Side-chain swaps in a minibinder for a Deefgea aminotransferase

The binder covers a patch of glutamine--fructose-6-phosphate aminotransferase from Deefgea formed by two helical stretches, neighbouring loops and strands, and the C-terminal tail. All structures and binding changes here are computed, not measured in the lab.

Target sequence: MPIASVDLSSPHSNTAERGGLLQAINDQAALYANLIEHAKANTLAPWLQQPERFADTQAVLLIASGSSFHAAQVARFWIESLANLPTQVELASEFCYQHLRSRPHTLVIILAESGEAADTLAALKYAQQLDYPLTIAIGHHADSTLMQQAQWQLVLEVGEQHSRIATKTFCAQLLGLFLITQTLAQSQNQAIPSDIDAELAALPYAIAQVLSLAPQLKQWAQCLQQPSAIFITARQNYTPIASEGALKFKAMAHRLAEACSCGELKHGIASLATQKIALIACLPWDSVAEKNLADLRQFHHHHCAIFVLSDTPLTKINGLNSIQMPYKLNHLNPLLYAIALQLLAYYTSTTSDSFEQNIKKATSKDVA

Starting binder, a 65-residue design with three helices: MSERIRELKELVDKIIEGGTATEELKESSDEFFEAWEDWDTSYEELLRRLERLADAIERWRASQR

Modelled complex:
């Protein structure tokens, strides 16, 4: 009786899509140094230095998809805390199906990767039909349909993109949104934190320090081969970073991955008691970090391996693995965790290649 | 990856149940799947055992022609 050969390839095998991913991740320090230089020279968008153009703004609506949606979710925290403006984040795919009325004094910001996605263009058209006073598009291609049709543009040029998987474009959008936040804060007469210029100047160096974690993240990637599912947990403005990390594990490594708020861990992971799982925590050391660490320890058992990124040293215990983030920023600190997760997802993907090759060899009907 | 390993296990179990498996295939199967369930086995050792199992399956398949 012949043994049936099953093609165990993922329907989303992305070997061609991984081309240039590591280079894109590694280029980020220099790319954002360049973007910051253009911001200082006022050559990104002239309106960034014109806060009076936003004096009547009373609310912000961010519209995005995928990784851009996660960037917008981080930016909501900045806009609300630094500019004191109520901020909503909407999926482009959902926005145009609402029966909304025009909302006066609302700034609309639409983010996109290519600027050609149907949902993103539909969202722009719907926003224009609602007669919002100003719609800004953030993207990466000045000649894209979105950028050509929006009233104002912020074009974040990041060079050639050889993969559809967002890495450098995601973090560029975080930086662009942070720059817009400063303009909005000025327009609302908010006190500008004195550390912002120093933080922007430090960002390229901080990124380079995170990129130096590659050997340690490769070791974690090896451990991540055995778990059946990967959970990424964080709090507050790092929760969207965890969501972005989960998306990168799905897109790069084809792994079942999900983000979960630290406060929600007890409701989810306990139902997976018979499966091997990995829990990756983004744990910046803040006023609640010790409580979050204690909550994580409750899930330490033979079936759950815990991996912690934190900007303070942690005592290693059985089943708890930690990497100290080599630099700590303030407002832009979530960007550093995103890059660490990009590297980890990338190395998880490449570490899987050797296993995949052998499984394919074993299950193939062809004699190799 | 867990799904791919599960599918490999199903293949191996069918070969063994069919009664034509070599002793090498049975041994390499036991060694690999036991290690896969063990958190303490290194990546390099897991990969080495998987390669040995894949080779054993290939040799078994060649012997069935």
């Amino acid at each position: 009786m012949p043994i049936a050969s099953v093609d165990l390839s993922s329907p989303h095998s992305n070997t061609a899509e991984r081309g240039g991913l590591l280079q894109a991740i590694n280029d980020q320090a220099a790319l954002y140094a360049n973007l910051i230089e253009h911001a200082k020279a006022n050559t990104l968008a002239p309106w960034l230095q014109q806060p009076e153009r936003f004096a009547d703004t009373q609310a912000v609506l961010l519209i995005a998809s995928g990784s851009s949606f996660h960037a917008a979710q981080v930016a909501r925290f900045w806009i609300e805390s630094l500019a004191n403006l109520p901020t909503q984040v909407e999926l482009a795919s959902e926005f145009c199906y609402q029966h909304l009325r025009s909302r006066p004094h609302t700034l609309v910001i639409i983010l996109a990767e290519s600027g050609e996605a149907a949902d993103t263009l539909a969202a722009l058209k719907y926003a224009q039909q609602l007669d919002y006073p100003l719609t800004i598009a953030i993207g990466h291609h000045a000649d894209s349909t979105l950028m050509q049709q929006a009233q104002w543009q912020l074009v974040l040029e990041v060079g050639e993109q050889h993969s559809r998987i967002a890495t450098k474009t995601f973090c560029a959008q975080l930086l662009g949104l942070f720059l817009i936040t400063q303009t909005l804060a000025q327009s609302q007469n908010q006190a500008i934190p004195s550390d912002i210029d120093a933080e922007l100047a430090a960002l390229p160096y901080a990124i380079a320090q995170v990129l130096s974690l590659a050997p340690q993240l490769k070791q974690w990637a090896q451990c991540l081969q055995q778990p059946s599912a990967i959970f990424i947990t964080a709090r507050q403005n790092y929760t969207p970073i965890a969501s972005e990390g989960a998306l990168k594990f799905k897109a790069m490594a084809h792994r079942l991955a999900e983000a979960c708020s630290c406060g929600e861990l007890k409701h989810g992971i306990a139902s997976l008691a018979t499966q091997k799982i990995a829990l990756i925590a983004c744990l910046p050391w803040d006023s609640v970090a010790e409580k979050n660490l204690a909550d994580l320890r409750q899930f330490h058992h033979h079936h759950c391996a815990i991996f912690v990124l934190s900007d303070t040293p942690l005592t290693k215990i059985n089943g708890l693995n930690s990497i100290q983030m080599p630099y700590k920023l303030n407002h832009l600190n979530p960007l550093l965790y995103a890059i660490a997760l990009q590297l980890l997802a990338y190395y998880t993907s490449t570490t899987s290649d050797s296993f995949e090759q052998n499984i394919k060899k074993a299950t193939s009907k062809d004699v190799a | 990856m867990s799904e791919r390993i599960r599918e490999l296990k199903e293949l191996v179990d069918k070969i063994i149940e069919g009664g034509t498996a070599t002793e090498e295939l049975k041994e390499s199967s036991d060694e690999f799947f036991e290690a896969w369930e063990d958190w303490d086995t290194s990546y390099e050792e897991l990969l080495r055992r998987l390669e040995r199992l894949a080779d054993a399956i290939e040799r078994w398949r060649a012997s069935q022609r």

Each variant makes one swap in the current lead, the best design so far, and is compared with it.

Variant 1. I57A shrinks Ile57, which sits in the binder's third helix against target Ala362. Would this variant be predicted to bind more weakly than the starting design, or more strongly?
Result: More strongly, and it becomes the current lead. Ala57 still touches Ala362, while binder Ala54 gains target Lys361 and Ala362, and binder Arg61 reaches target Ser364. The smaller side chain probably lets the helices settle closer together.

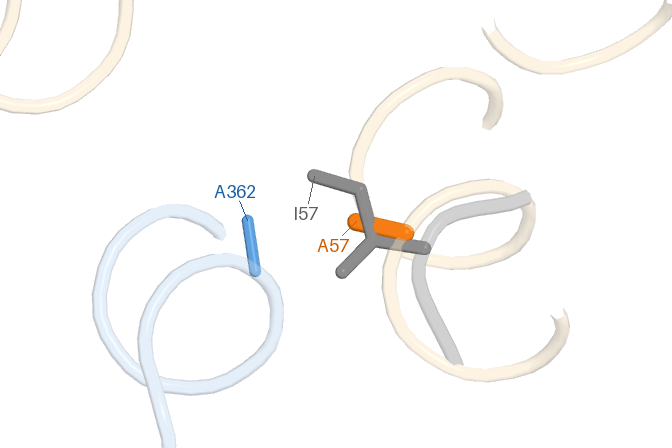
I57A beside target Ala362, with the old side chain in gray, the new one in orange and target residues in blue. In every panel, a dashed line is a polar contact in that particular model; a bond that most other predictions lack is treated as absent in the text.

Variant 2. L46D puts an acid in place of binder Leu46, a third-helix residue resting on target Gln226. Can it be regarded as beneficial for predicted binding?
Result: No, it is highly detrimental and is dropped. No reliable bound arrangement emerges. Aspartate offers little nonpolar surface, and its charge is probably costly to bury here.

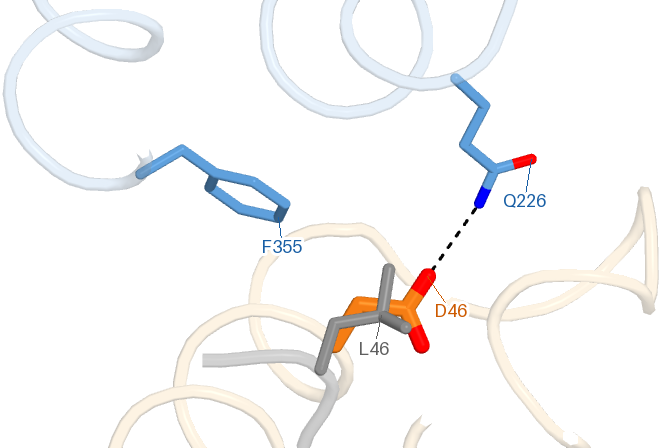
L46D with target Gln226 and Phe355.

Variant 3. R61S shortens Arg61 in the binder's third helix, which hydrogen-bonds to the backbone of target Ala362 and lies against Ser364 and Val367. Does the variant gain or lose predicted affinity?
Result: It loses affinity, so Arg61 stays. Ser61 still touches Val367 and hydrogen-bonds to the backbone of Asp366 and Val367, while binder Leu8 and Leu11 gain target Thr363 and Ala368, respectively. These additions apparently cannot replace arginine's reach to Ala362 and Ser364.

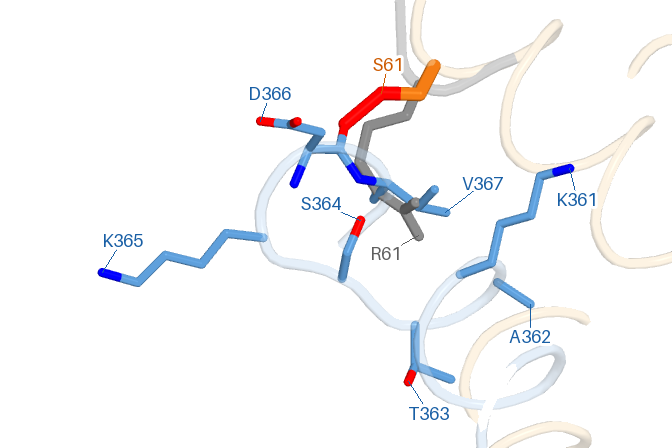
R61S with the target stretch from Lys361 to Val367.

Variant 4. A35W enlarges Ala35, a residue of the binder's second helix that only grazes target Gln226. Is it expected to be affinity-enhancing or affinity-reducing?
Result: It is expected to be sharply reducing, and is discarded. The binder is no longer placed with any certainty. So slight an original contact does not explain this, though the large ring might disturb the binder's own packing.

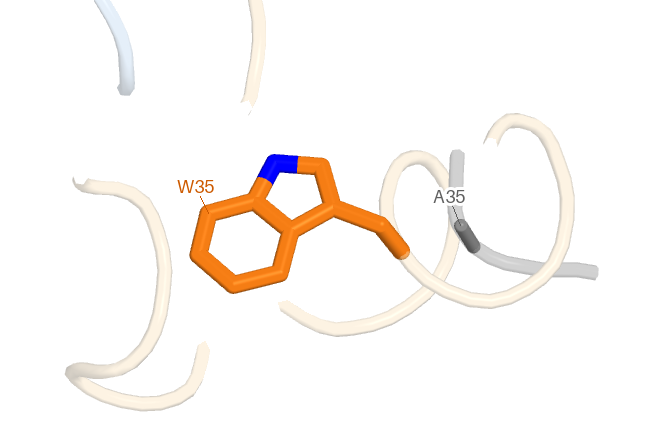
A35W, with no target residue near enough to draw.

Variant 5. R4Q removes the charge of Arg4 in the binder's first helix, which forms a salt bridge with target Glu356 and leans on Ile359. Does it favour or disfavour binding in the model?
Result: It strongly disfavours binding, and Arg4 is kept. The prediction yields no dependable complex. Shorter, neutral glutamine cannot form the salt bridge, which probably helps position this helix.

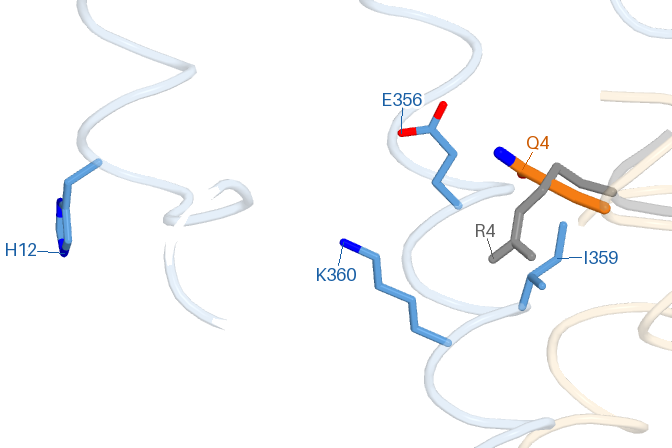
R4Q with target Glu356, Ile359, Lys360 and His12.

Variant 6. A35R puts a long, positive side chain at binder Ala35, on the fringe of target Gln226. What does it do to predicted binding?
Result: It impairs binding and is set aside. Arg35 also just brushes Gln226, so the contacts give no clear cause. Both tryptophan and arginine trail alanine, suggesting that this position prefers a small residue.

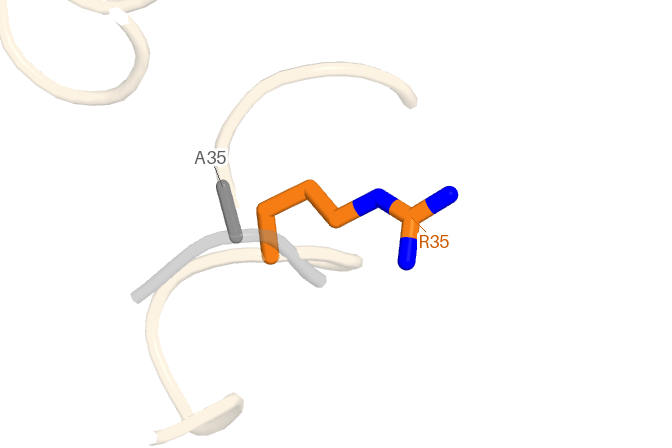
A35R, with no target residue within drawing distance.

Variant 7. E51T replaces Glu51, which lies against target Asn358 from the binder's third helix. Would the variant be modelled as binding more weakly than the current lead, or more strongly?
Result: Probably neither; the two are roughly equal, and Glu51 remains. Thr51 hydrogen-bonds to Asn358, while binder Trp36 loses touch with target Gln225. The changes may offset each other, or both may matter little.

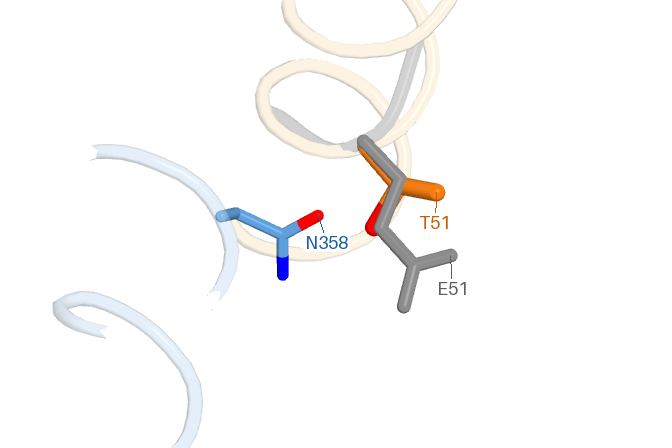
E51T beside target Asn358.

Variant 8. W36Y exchanges the ring of Trp36 in the binder's second helix. This residue lies against target Gln225, Gln226 and Phe355, with backbone hydrogen bonds to Gln226 and Lys276. Is the swap beneficial for predicted engagement?
Result: No, it is severely detrimental, so Trp36 stays. No trustworthy binding position is found. Tyrosine is aromatic too, but its smaller ring probably cannot span the glutamines and Phe355 as tryptophan does.

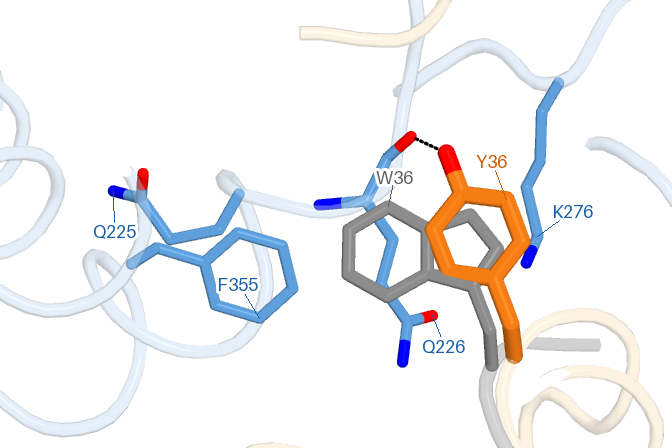
W36Y with target Gln225, Gln226, Lys276 and Phe355.

Variant 9. M1Q changes Met1, at the binder's N-terminal tip, where it touches target Ser352 and Phe355. Does computed affinity rise or fall?
Result: It falls steeply, and the swap is rejected. The model cannot settle on a bound structure. Glutamine is similar in length but polar, suggesting that Phe355 needs a nonpolar partner here.

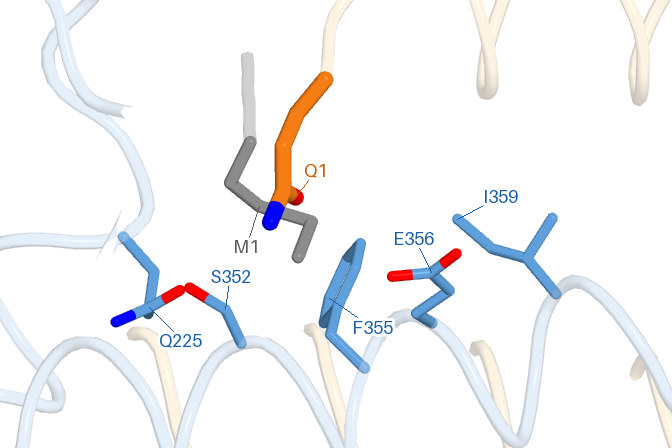
M1Q among target residues including Ser352, Phe355 and Ile359.

Variant 10. L11V trims Leu11, which meets target Thr363 from the binder's first helix. Is it expected to enhance or reduce affinity?
Result: It is expected to enhance affinity, and joins I57A in the current lead. Val11 keeps the Thr363 contact, and binder Leu8 now rests on target Ile359. A shorter nonpolar side chain may let this helix sit more snugly.

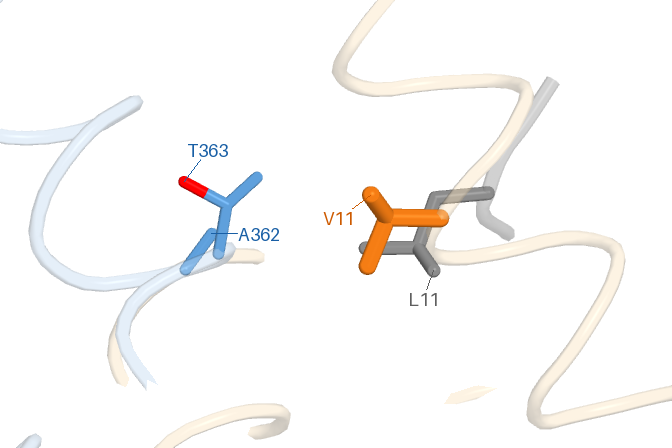
L11V with target Ala362 and Thr363.

Variant 11. A57V adds bulk to binder Ala57, opposite target Ala362. Does it favour or disfavour predicted binding?
Result: It does neither, and Ala57 is retained. Val57 touches the same target residue. There seems to be room for alanine or valine, whereas the longer isoleucine fared less well in the starting design.

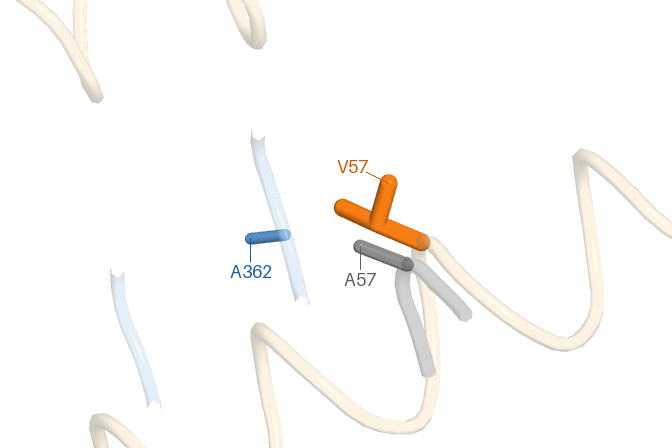
A57V beside target Ala362.

Variant 12. Y43D replaces Tyr43, in the loop between the binder's second and third helices, where it lies against target Gln222, Thr351 and Phe355. What is its modelled effect on binding?
Result: It greatly impairs binding and is not kept. No convincing complex forms. A likely cause is the negative charge, placed near uncharged target residues with no salt-bridge partner among them.

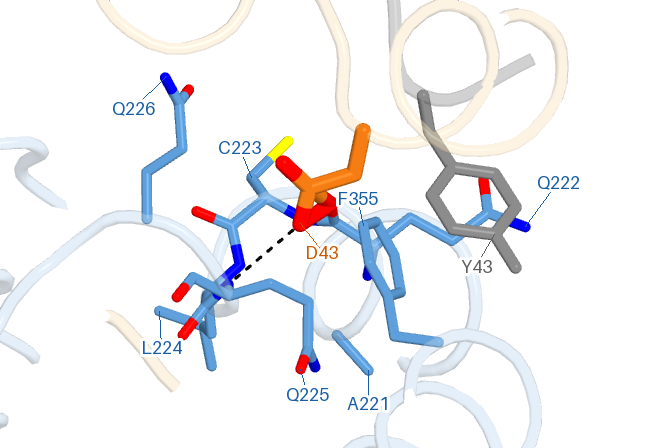
Y43D with target Ala221 through Gln226, and Phe355.

Variant 13. Y43G removes the side chain of that same binder Tyr43, which touches target Gln222, Thr351 and Phe355. Would predicted binding be weaker or stronger?
Result: Stronger, and Y43G enters the current lead. Gly43 makes no lasting target contact. Binder Ser2 also loses target Ser228, and binder Glu37 loses its backbone hydrogen bond to target Lys276. These losses do not explain the gain, but glycine may free the loop to adopt a better shape. The ring is evidently dispensable, so aspartate probably suffered from its own charge or shape.

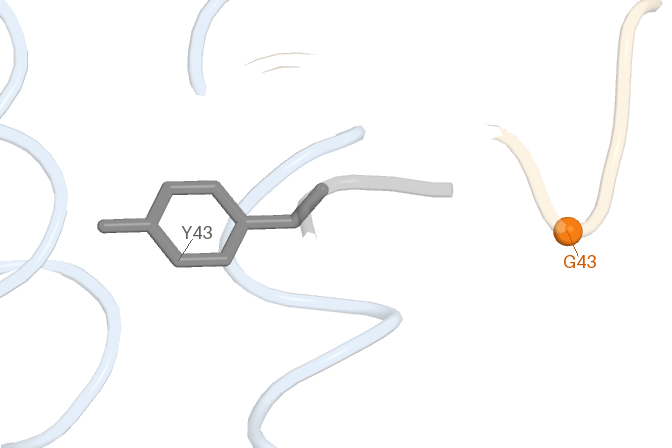
Y43G, with the old binder laid onto the new pose and no target residue near enough to draw.

Variant 14. E51K reverses the charge of binder Glu51, which by now only skims target Asn358. Can it be considered beneficial for computed binding?
Result: No, it is detrimental, and Glu51 stays. Lys51 does rest against Asn358, so lost contact is not the explanation. Since neutral threonine was tolerated, the positive charge may be responsible, perhaps by repelling target Lys361 along the same helix.

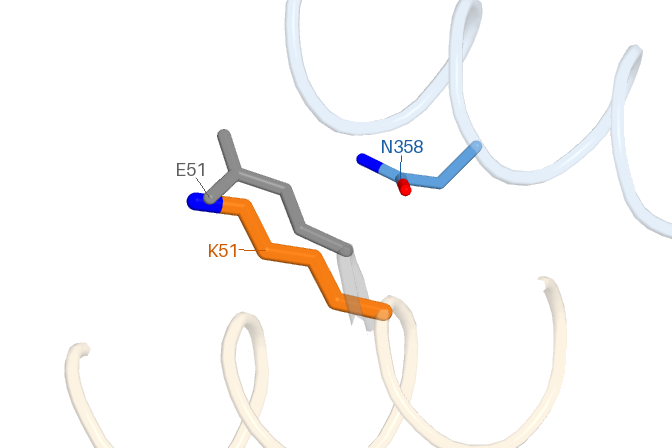
E51K beside target Asn358.

Variant 15. W39T shrinks binder Trp39, a loop residue that lies against target Pro227, Lys276, His303, Cys304 and Ala305 and hydrogen-bonds to the backbone of His302. Does the variant gain or lose predicted affinity?
Result: It loses affinity, and Trp39 is kept. Thr39 gives up those contacts and merely brushes Gln226, although binder Met1 picks up target Ser352. Threonine is probably too short to fill the site or reach His302.

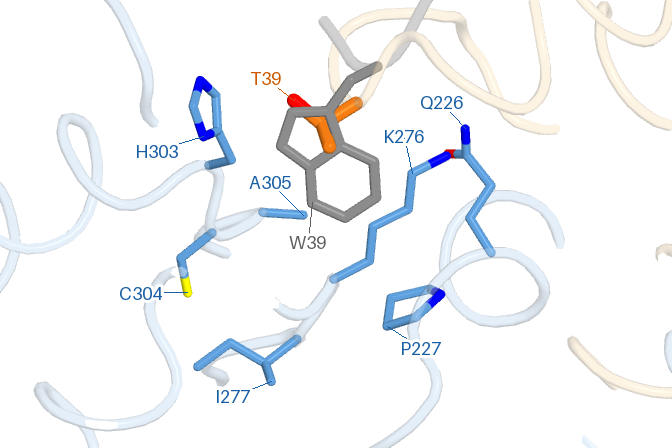
W39T with target residues including Gln226, Pro227, Lys276 and His303 through Ala305.

The best design overall carries I57A, L11V and Y43G. It is predicted to bind far better than the starting design, with a confidently modelled interface.

Final sequence: MSERIRELKEVVDKIIEGGTATEELKESSDEFFEAWEDWDTSGEELLRRLERLADAAERWRASQR

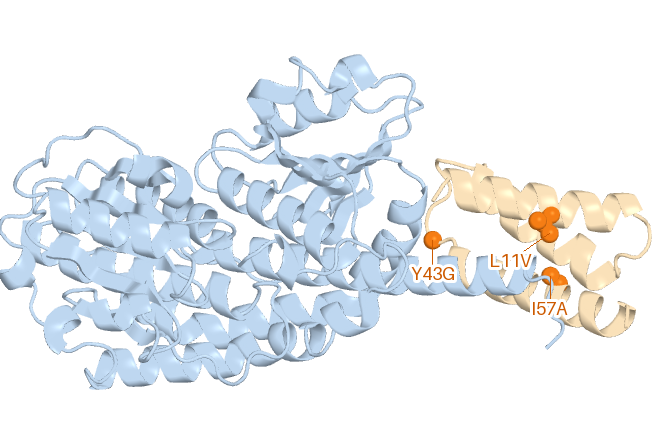
The final complex, with the target in pale blue, the binder in pale orange and the side chains that differ from the start as orange spheres.

For this target, the predictions favor nonpolar cover around its Phe355 and Gln226, supplied by binder Met1, Trp36 and Leu46, with Leu47 and Leu50 also meeting Phe355. They favor tryptophan at binder position 39 for the site by target Pro227 and His303, Arg4 to pair with target Glu356, and Arg61 to reach the backbone of target Ala362. Binder Asp55 and Glu58 form salt bridges with target Lys361, though neither was varied.

Elsewhere the predictions favor compact residues in the binder: valine at 11, alanine or valine at 57, alanine at 35 and glycine at 43. Position 51 accepts glutamate or threonine. The changes to avoid are aspartate at 43 or 46, glutamine at 1 or 4, lysine at 51, bulk at 35, and smaller side chains at 36, 39 or 61.